The target is an XRE family transcriptional regulator from Pseudomonas.

Target sequence: MKRQDCVSCGMHNAMHWFEDRNFEVDFKALKKSVPRLSGWQCEACSEIELDPESAQRYSDASDELVYQSRREVANEMKRIRRKLHFTQRAAVELLSGGGHNAFSRYERAEIDPPKPLFVLMHLLDRHPELVEDIKSISEGKAPWHPPSPREGKHSLT

Starting minibinder sequence: SGEIDFKRTMKKIRRLKEKIKKNKDEKKPLQERIHNLIKMLVKPVLLDPEKVSKKEIKELIELLEELVKDEDIDEKLKEILKKMIKRAKKKLN

Backbone model:
């Protein structure tokens, strides 16, 4: 039995060898099992030190989940844009701003969309009628202001 | 150890640190990888210091101190790094 000090907490002879242990990596809503890993675990602080091969396999699985997540975000951006009948150029002009290739890059998973844009896309997916309000704002109409009393008066609660 | 290239691994850790700045929502997996790579570098320094040059130990300490100061690194990890720094400094004269 090979016993070592813990590199994390310093407890003497606290690392115990394990093998054939399955680990789960997760990223956002995605999960993946990484089977038959080996390494050491500290009996004092519970820190795990995977052996080099196991650490690489764990890291590769984590990278795969991150990439899968980016592809799923890219697919959602594309699905919603197409549902709303926007070209990539129109979506930049109306929704995201920035460089004219921005939506192409989001949809190829080159970069993630900014969080506000991703949230806006999901709101438009659920409430496509809001596109008309967005067009009005984009056309230089007056900034949002409170509805007049007449507009909101039909329900006095 | 001949299994660990200190310079190459420290460069990788710095690239991962910069990647967190550009991809904040990926911080958790990136930081886990940084943490694992750090444990690989620190192990020979703390357990077999005669196999590591004093230059490599000093360079590792500088990297750990950079990470402790980094605003994107979690406080829990920073506390572990501080303990590692203290122990690694004892391996120098």
């Amino acid at each position: 039995m090979k016993r070592q000090d813990c590199v994390s907490c310093g407890m003497h002879n606290a690392m115990h060898w394990f093998e054939d242990r399955n680990f789960e990596v997760d990223f956002k809503a995605l999960k993946k099992s990484v089977p038959r890993l080996s390494g050491w675990q500290c009996e004092a602080c519970s820190e795990i030190e995977l052996d080099p091969e196991s650490a690489q396999r764990y890291s590769d699985a984590s990278d795969e989940l991150v990439y899968q997540s980016r592809r799923e975000v890219a697919n959602e951006m594309k699905r919603i844009r197409r549902k709303l009948h926007f070209t990539q150029r129109a979506a930049v002009e109306l929704l995201s701003g920035g460089g004219h290739n921005a939506f192409s890059r989001y949809e190829r998973a080159e970069i993630d969309p900014p969080k506000p844009l991703f949230v806006l896309m999901h709101l438009l997916d659920r409430h496509p009628e809001l596109v008309e309000d967005i067009k009005s704002i984009s056309e230089g109409k007056a900034p949002w202001h409170p509805p007049s009393p007449r507009e909101g008066k039909h329900s006095l609660t | 150890s001949g299994e660990i290239d200190f310079k190459r691994t420290m460069k990788k850790i710095r690239r991962l640190k910069e990647k967190i700045k550009k991809n904040k929502d990926e911080k958790k997996p990136l930081q886990e990888r940084i943490h694992n790579l750090i444990k690989m570098l620190v192990k020979p320094v703390l357990l077999d210091p005669e196999k590591v040059s004093k230059k490599e130990i000093k360079e590792l300490i500088e990297l750990l101190e950079e990470l402790v100061k980094d605003e994107d690194i979690d406080e829990k990890l920073k506390e572990i790094l501080k303990k590692m720094i203290k122990r690694a400094k004892k391996k120098l004269n």

All structures and outcomes described here were computed, not measured.

## Step 1: K39A

Binder K39, in helix 2, lay against target V7, formed a salt bridge with E47 and hydrogen-bonded to the I48 backbone. With alanine there, the design ranked far lower than the start, which remained the parent sequence. The variant could not be placed reliably on the target, probably because a methyl group can replace neither of lysine's polar interactions.

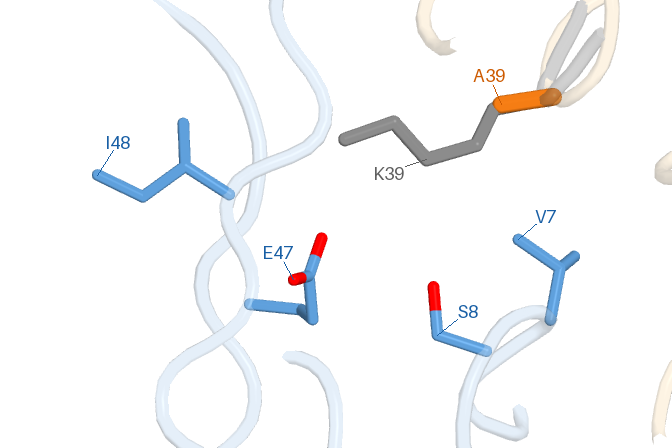
K39A overlaid on the parent pose near target V7, S8, E47 and I48, with the old side chain gray, the new one orange and target residues blue. These views use one predicted model apiece and draw its polar contacts as dashes; the text follows the consensus of the predictions, so the two can differ.

## Step 2: K83S

In helix 4, binder K83 only grazed target S8. Serine was predicted to destabilize the complex greatly and was not kept. No dependable binding mode emerged, a result that so slight an original contact does not explain.

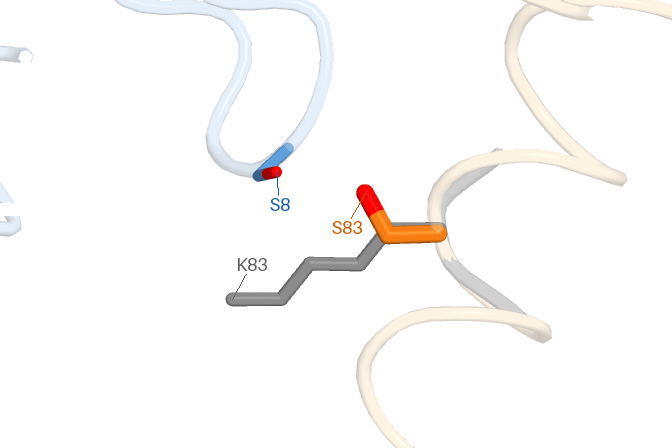
K83S overlaid on the parent pose beside target S8.

## Step 3: R87V

Binder R87, also in helix 4, hydrogen-bonded to the backbone of target C6 and V7. The valine variant ranked higher and became the parent sequence.

V87 just brushed target C9 and G10. Elsewhere, binder E32, V42 and L46 gained packing against target Y58, V7 and D5, respectively, while binder K43 lost its hydrogen bond to target Q4. A smaller, nonpolar residue beside this target loop may have let helix 2 settle more closely.

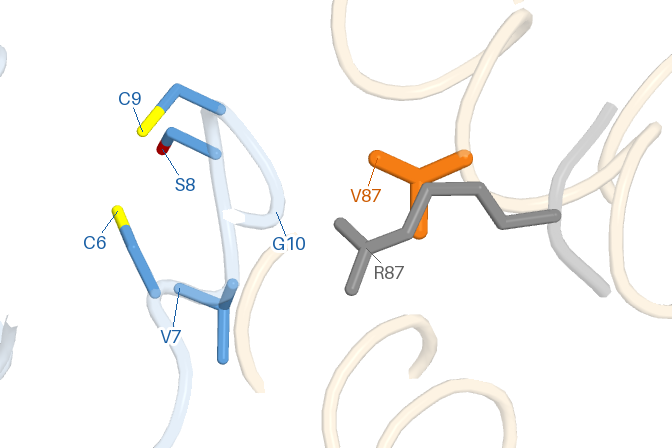
R87V beside target residues C6 through G10.

## Step 4: P29E

Binder P29, early in helix 2, rested against target F27 and V66. Glutamate ranked far lower, so proline stayed. The modelled complex had no reliable arrangement, perhaps because a negative charge is costly to bury against those hydrophobic side chains.

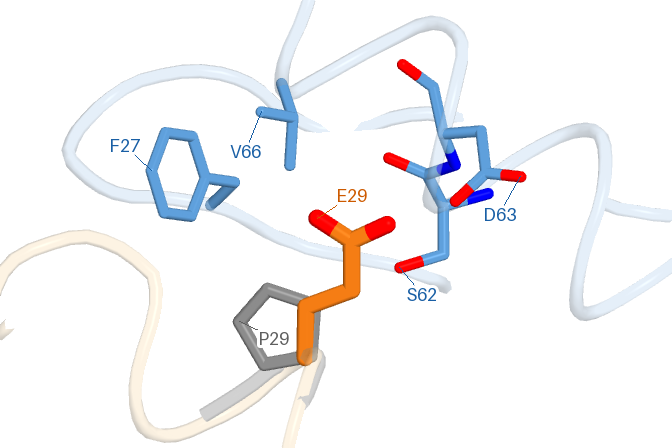
P29E overlaid on the parent pose near target F27, S62, D63 and V66.

## Step 5: L47A

This change shortened binder L47, a helix 2 residue touching target D5. The ranking hardly moved, and the parent sequence was retained. A47 made no lasting contact, but binder K43 regained its hydrogen bond to target Q4 and binder M84 met target V7. Either the leucine contributed little or these gains offset its loss.

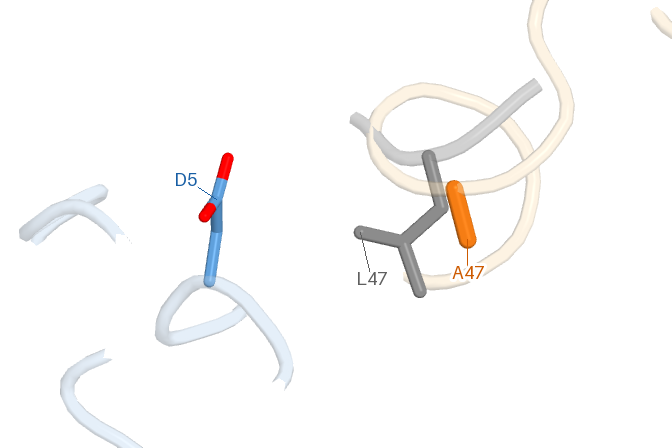
L47A beside target D5.

## Step 6: E26D

From a binder loop, E26 lay against target F27 and V66 and formed a salt bridge with R70. Aspartate was predicted to destabilize the complex severely and was dropped. Its placement on the target was uncertain. Since the charge was preserved, glutamate's extra methylene probably mattered, providing both packing surface and the reach to target R70.

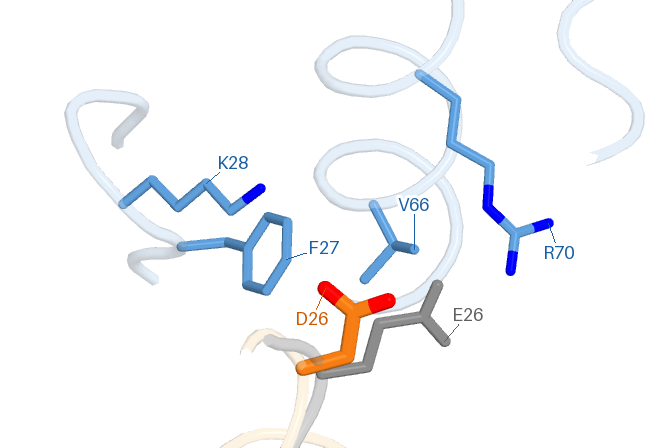
E26D overlaid on the parent pose near target F27, K28, V66 and R70.

## Step 7: V87L

Leucine replaced binder V87, which had only glancing contact with target C9 and G10. The two designs ranked about equally, and valine was kept. L87 packed against target G10, while binder L46 shifted from target D5 to V7 and binder K83 lost its contact with target C9. The added bulk appeared to rearrange contacts without a net gain.

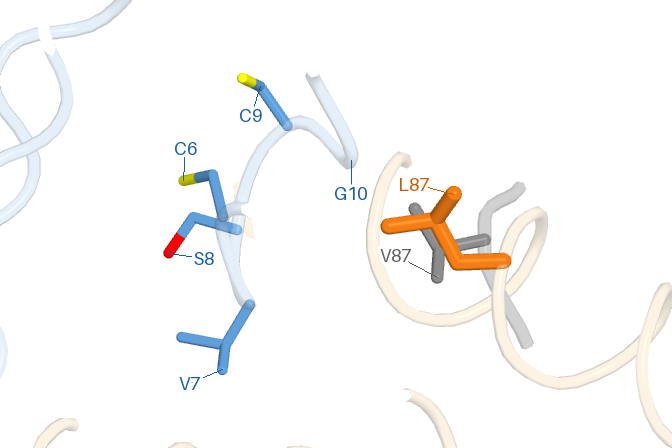
V87L beside target residues C6 through G10.

## Step 8: L47Q

Binder L47, still against target D5, was changed to polar glutamine. Predicted stability was essentially unchanged, and leucine remained. Q47 hydrogen-bonded to target Q4, and binder L46 moved from target D5 to V7. Together with the alanine result, this suggested a position tolerant of different sizes and polarities.

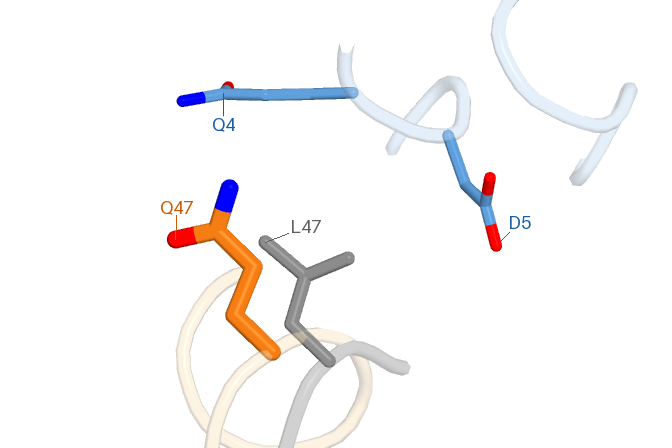
L47Q with target Q4 and D5.

## Step 9: K39I

In the parent sequence, binder K39 packed against target V7 and E47, paired with the E47 charge and hydrogen-bonded to the I48 backbone. Isoleucine ranked far lower and was discarded. No trustworthy complex was obtained, suggesting that hydrophobic bulk could not stand in for lysine's amino group.

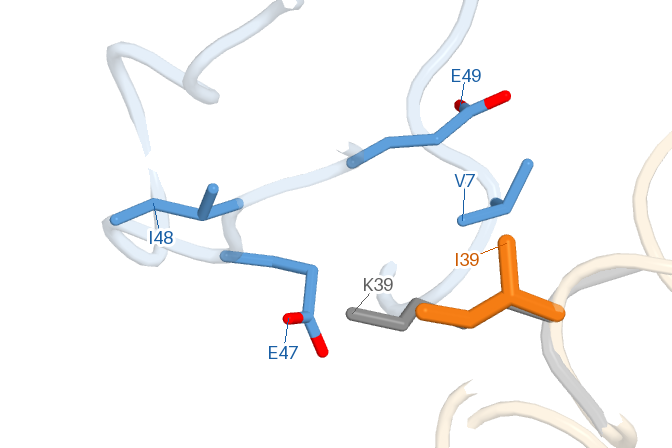
K39I overlaid on the parent pose near target V7, E47, I48 and E49.

## Step 10: M84Q

Binder M84, in helix 4, sat against target S8. The change to glutamine was predicted to destabilize the complex and was not carried forward.

Q84 kept that contact and added a hydrogen bond to the target V7 backbone. However, binder L47 and K83 lost their packing against target D5 and C9, respectively, and binder K19 came near the like charge of target R70. The new bond may not have repaid those costs and the removal of water from an amide.

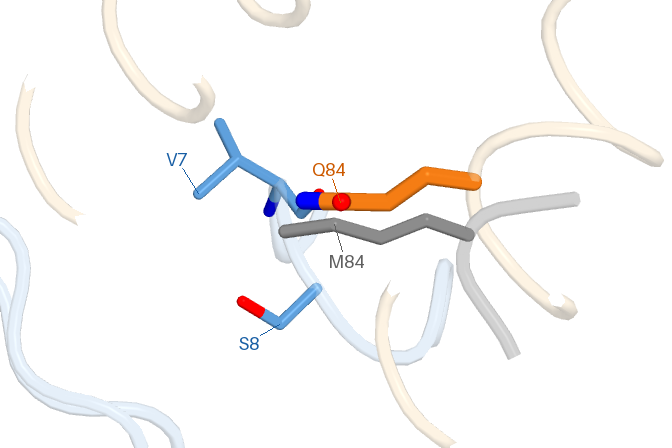
M84Q with target V7 and S8.

## Step 11: M84T

Threonine was then tried in place of binder M84, against target S8. It ranked far lower, leaving methionine in the parent sequence. The variant had no well-defined position on the target. Both substitutions pointed to a need for a long, nonpolar side chain, and threonine's branching may also have strained the helix.

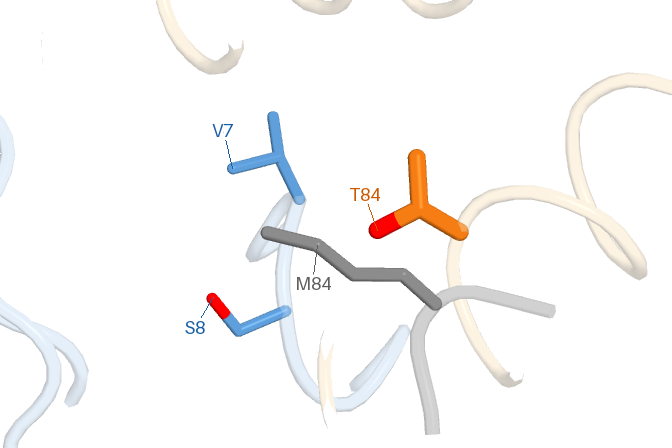
M84T with target V7 and S8.

## Step 12: K39L

This change put leucine at binder K39, the residue contacting target V7, E47 and I48. A large destabilization of the complex was predicted, and lysine was retained.

L39 had no persistent target contact, and binder E32, L47 and K83 lost their packing against target Y58, D5 and C9, respectively. Leucine and alanine both suit helices, so the likeliest cause shared by all three replacements was the loss of the salt bridge and backbone hydrogen bond.

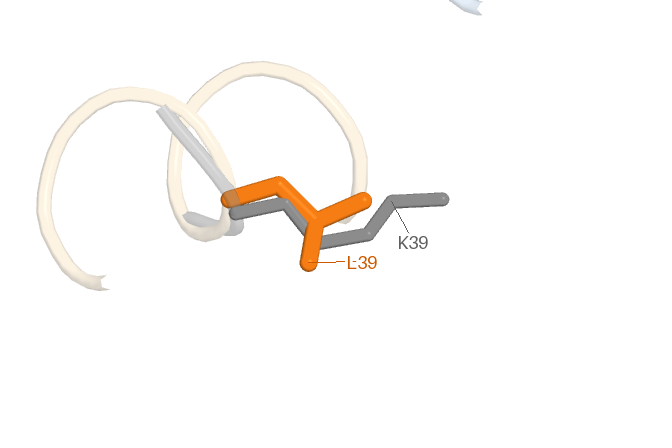
K39L with the parent binder overlaid on the new pose, where no target residue is near enough to be drawn.

## Step 13: K43N

One helical turn beyond K39, binder K43 lay across target V7 and E49 and formed a salt bridge with the latter. The asparagine variant ranked far lower and was set aside. Its binding geometry was unresolved. A short, neutral side chain presumably could neither cover target V7 nor complement the E49 charge.

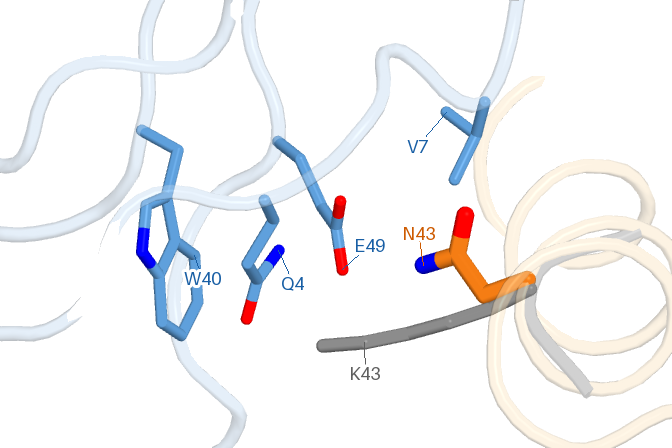
K43N overlaid on the parent pose near target Q4, V7, W40 and E49.

## Step 14: E32I

Binder E32, in helix 2, both hydrogen-bonded to and leaned against target Y58. Isoleucine was predicted to stabilize the complex, and it joined V87 in the parent sequence.

I32 kept the packing without the hydrogen bond. Binder K43 regained its bond to target Q4 and binder L46 added contact with target V7, although binder P29 lost touch with target V66. The tyrosine ring probably favored a hydrophobic neighbor over a partly buried charge.

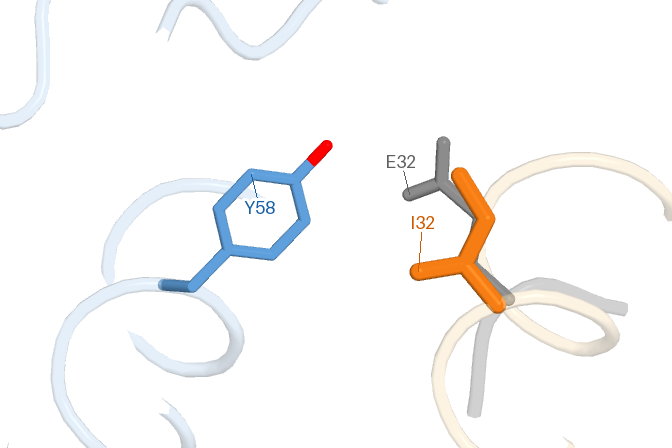
E32I beside target Y58.

## Step 15: P29L

Binder P29, now resting only against target F27, was changed to leucine. The result ranked about level with the parent sequence, which was kept.

L29 contacted target F27 and S62. Binder D25 gained packing with target F27 and a salt bridge to R70, and binder K39 reached target E49, while binder K83 left target C9. Proline itself thus seemed dispensable, supporting charge as the cause of the earlier glutamate result.

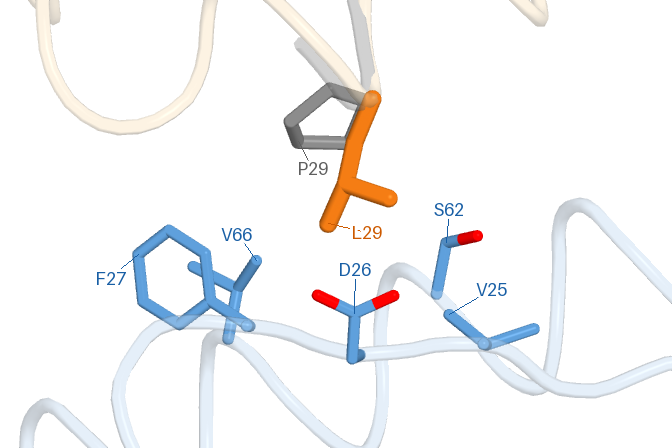
P29L with target V25, D26, F27, S62 and V66.

## Step 16: D25F

Binder loop residue D25 packed against target K28 and formed a salt bridge with it, but also sat near the like charge of target D112. Phenylalanine ranked lower and was not adopted. F25 only skimmed target F27, K28, D112 and K115. Losing the salt bridge apparently outweighed any relief from repulsion, with little new packing to compensate.

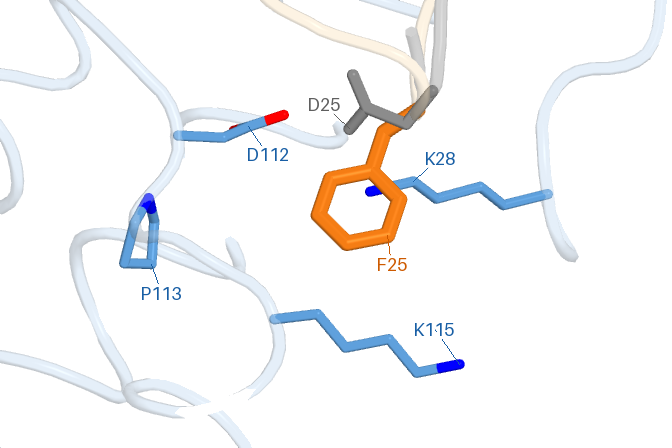
D25F with target K28, D112, P113 and K115.

## The final design and what the target favored

The best design came from step 14. It carried E32I and R87V and ranked far higher than the start, with a confidently predicted interface.

Final sequence: SGEIDFKRTMKKIRRLKEKIKKNKDEKKPLQIRIHNLIKMLVKPVLLDPEKVSKKEIKELIELLEELVKDEDIDEKLKEILKKMIKVAKKKLN

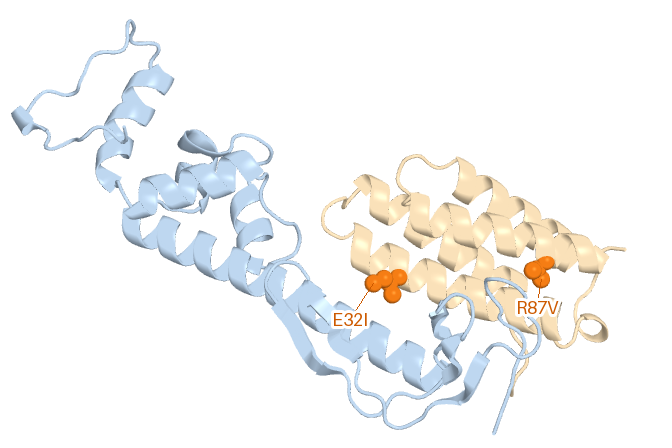
The whole final complex, with the target pale blue, the binder pale orange and the side chains changed by E32I and R87V shown as orange spheres.

The predictions favored an interface carried by binder helix 2, with long, positive side chains at K39 and K43 facing target E47 and E49. In the preceding loop, they favored the full length of glutamate at binder E26, against target F27, V66 and R70, and an acidic residue at binder D25 opposite target K28. Binder K28 and R33 formed salt bridges with target D26 and D63, binder H35 hydrogen-bonded to target E47, and binder V42 and L46 covered target V7, but these positions were never varied.

Nonpolar side chains were preferred at three binder positions: isoleucine at 32 against target Y58, methionine at 84 against target S8, and valine or leucine at 87 near target G10. Binder position 29 accepted proline or leucine, and 47 accepted leucine, alanine or glutamine. Lysine was strongly preferred to serine at binder position 83, for unclear reasons.

The predictions argued against removing the binder's charge at 25, 39 or 43, shortening E26, placing an acid at 29 or making 84 polar. They also gave no reason to pursue backbone hydrogen bonds to the target loop around V7, since the design without them ranked higher at both binder positions 84 and 87.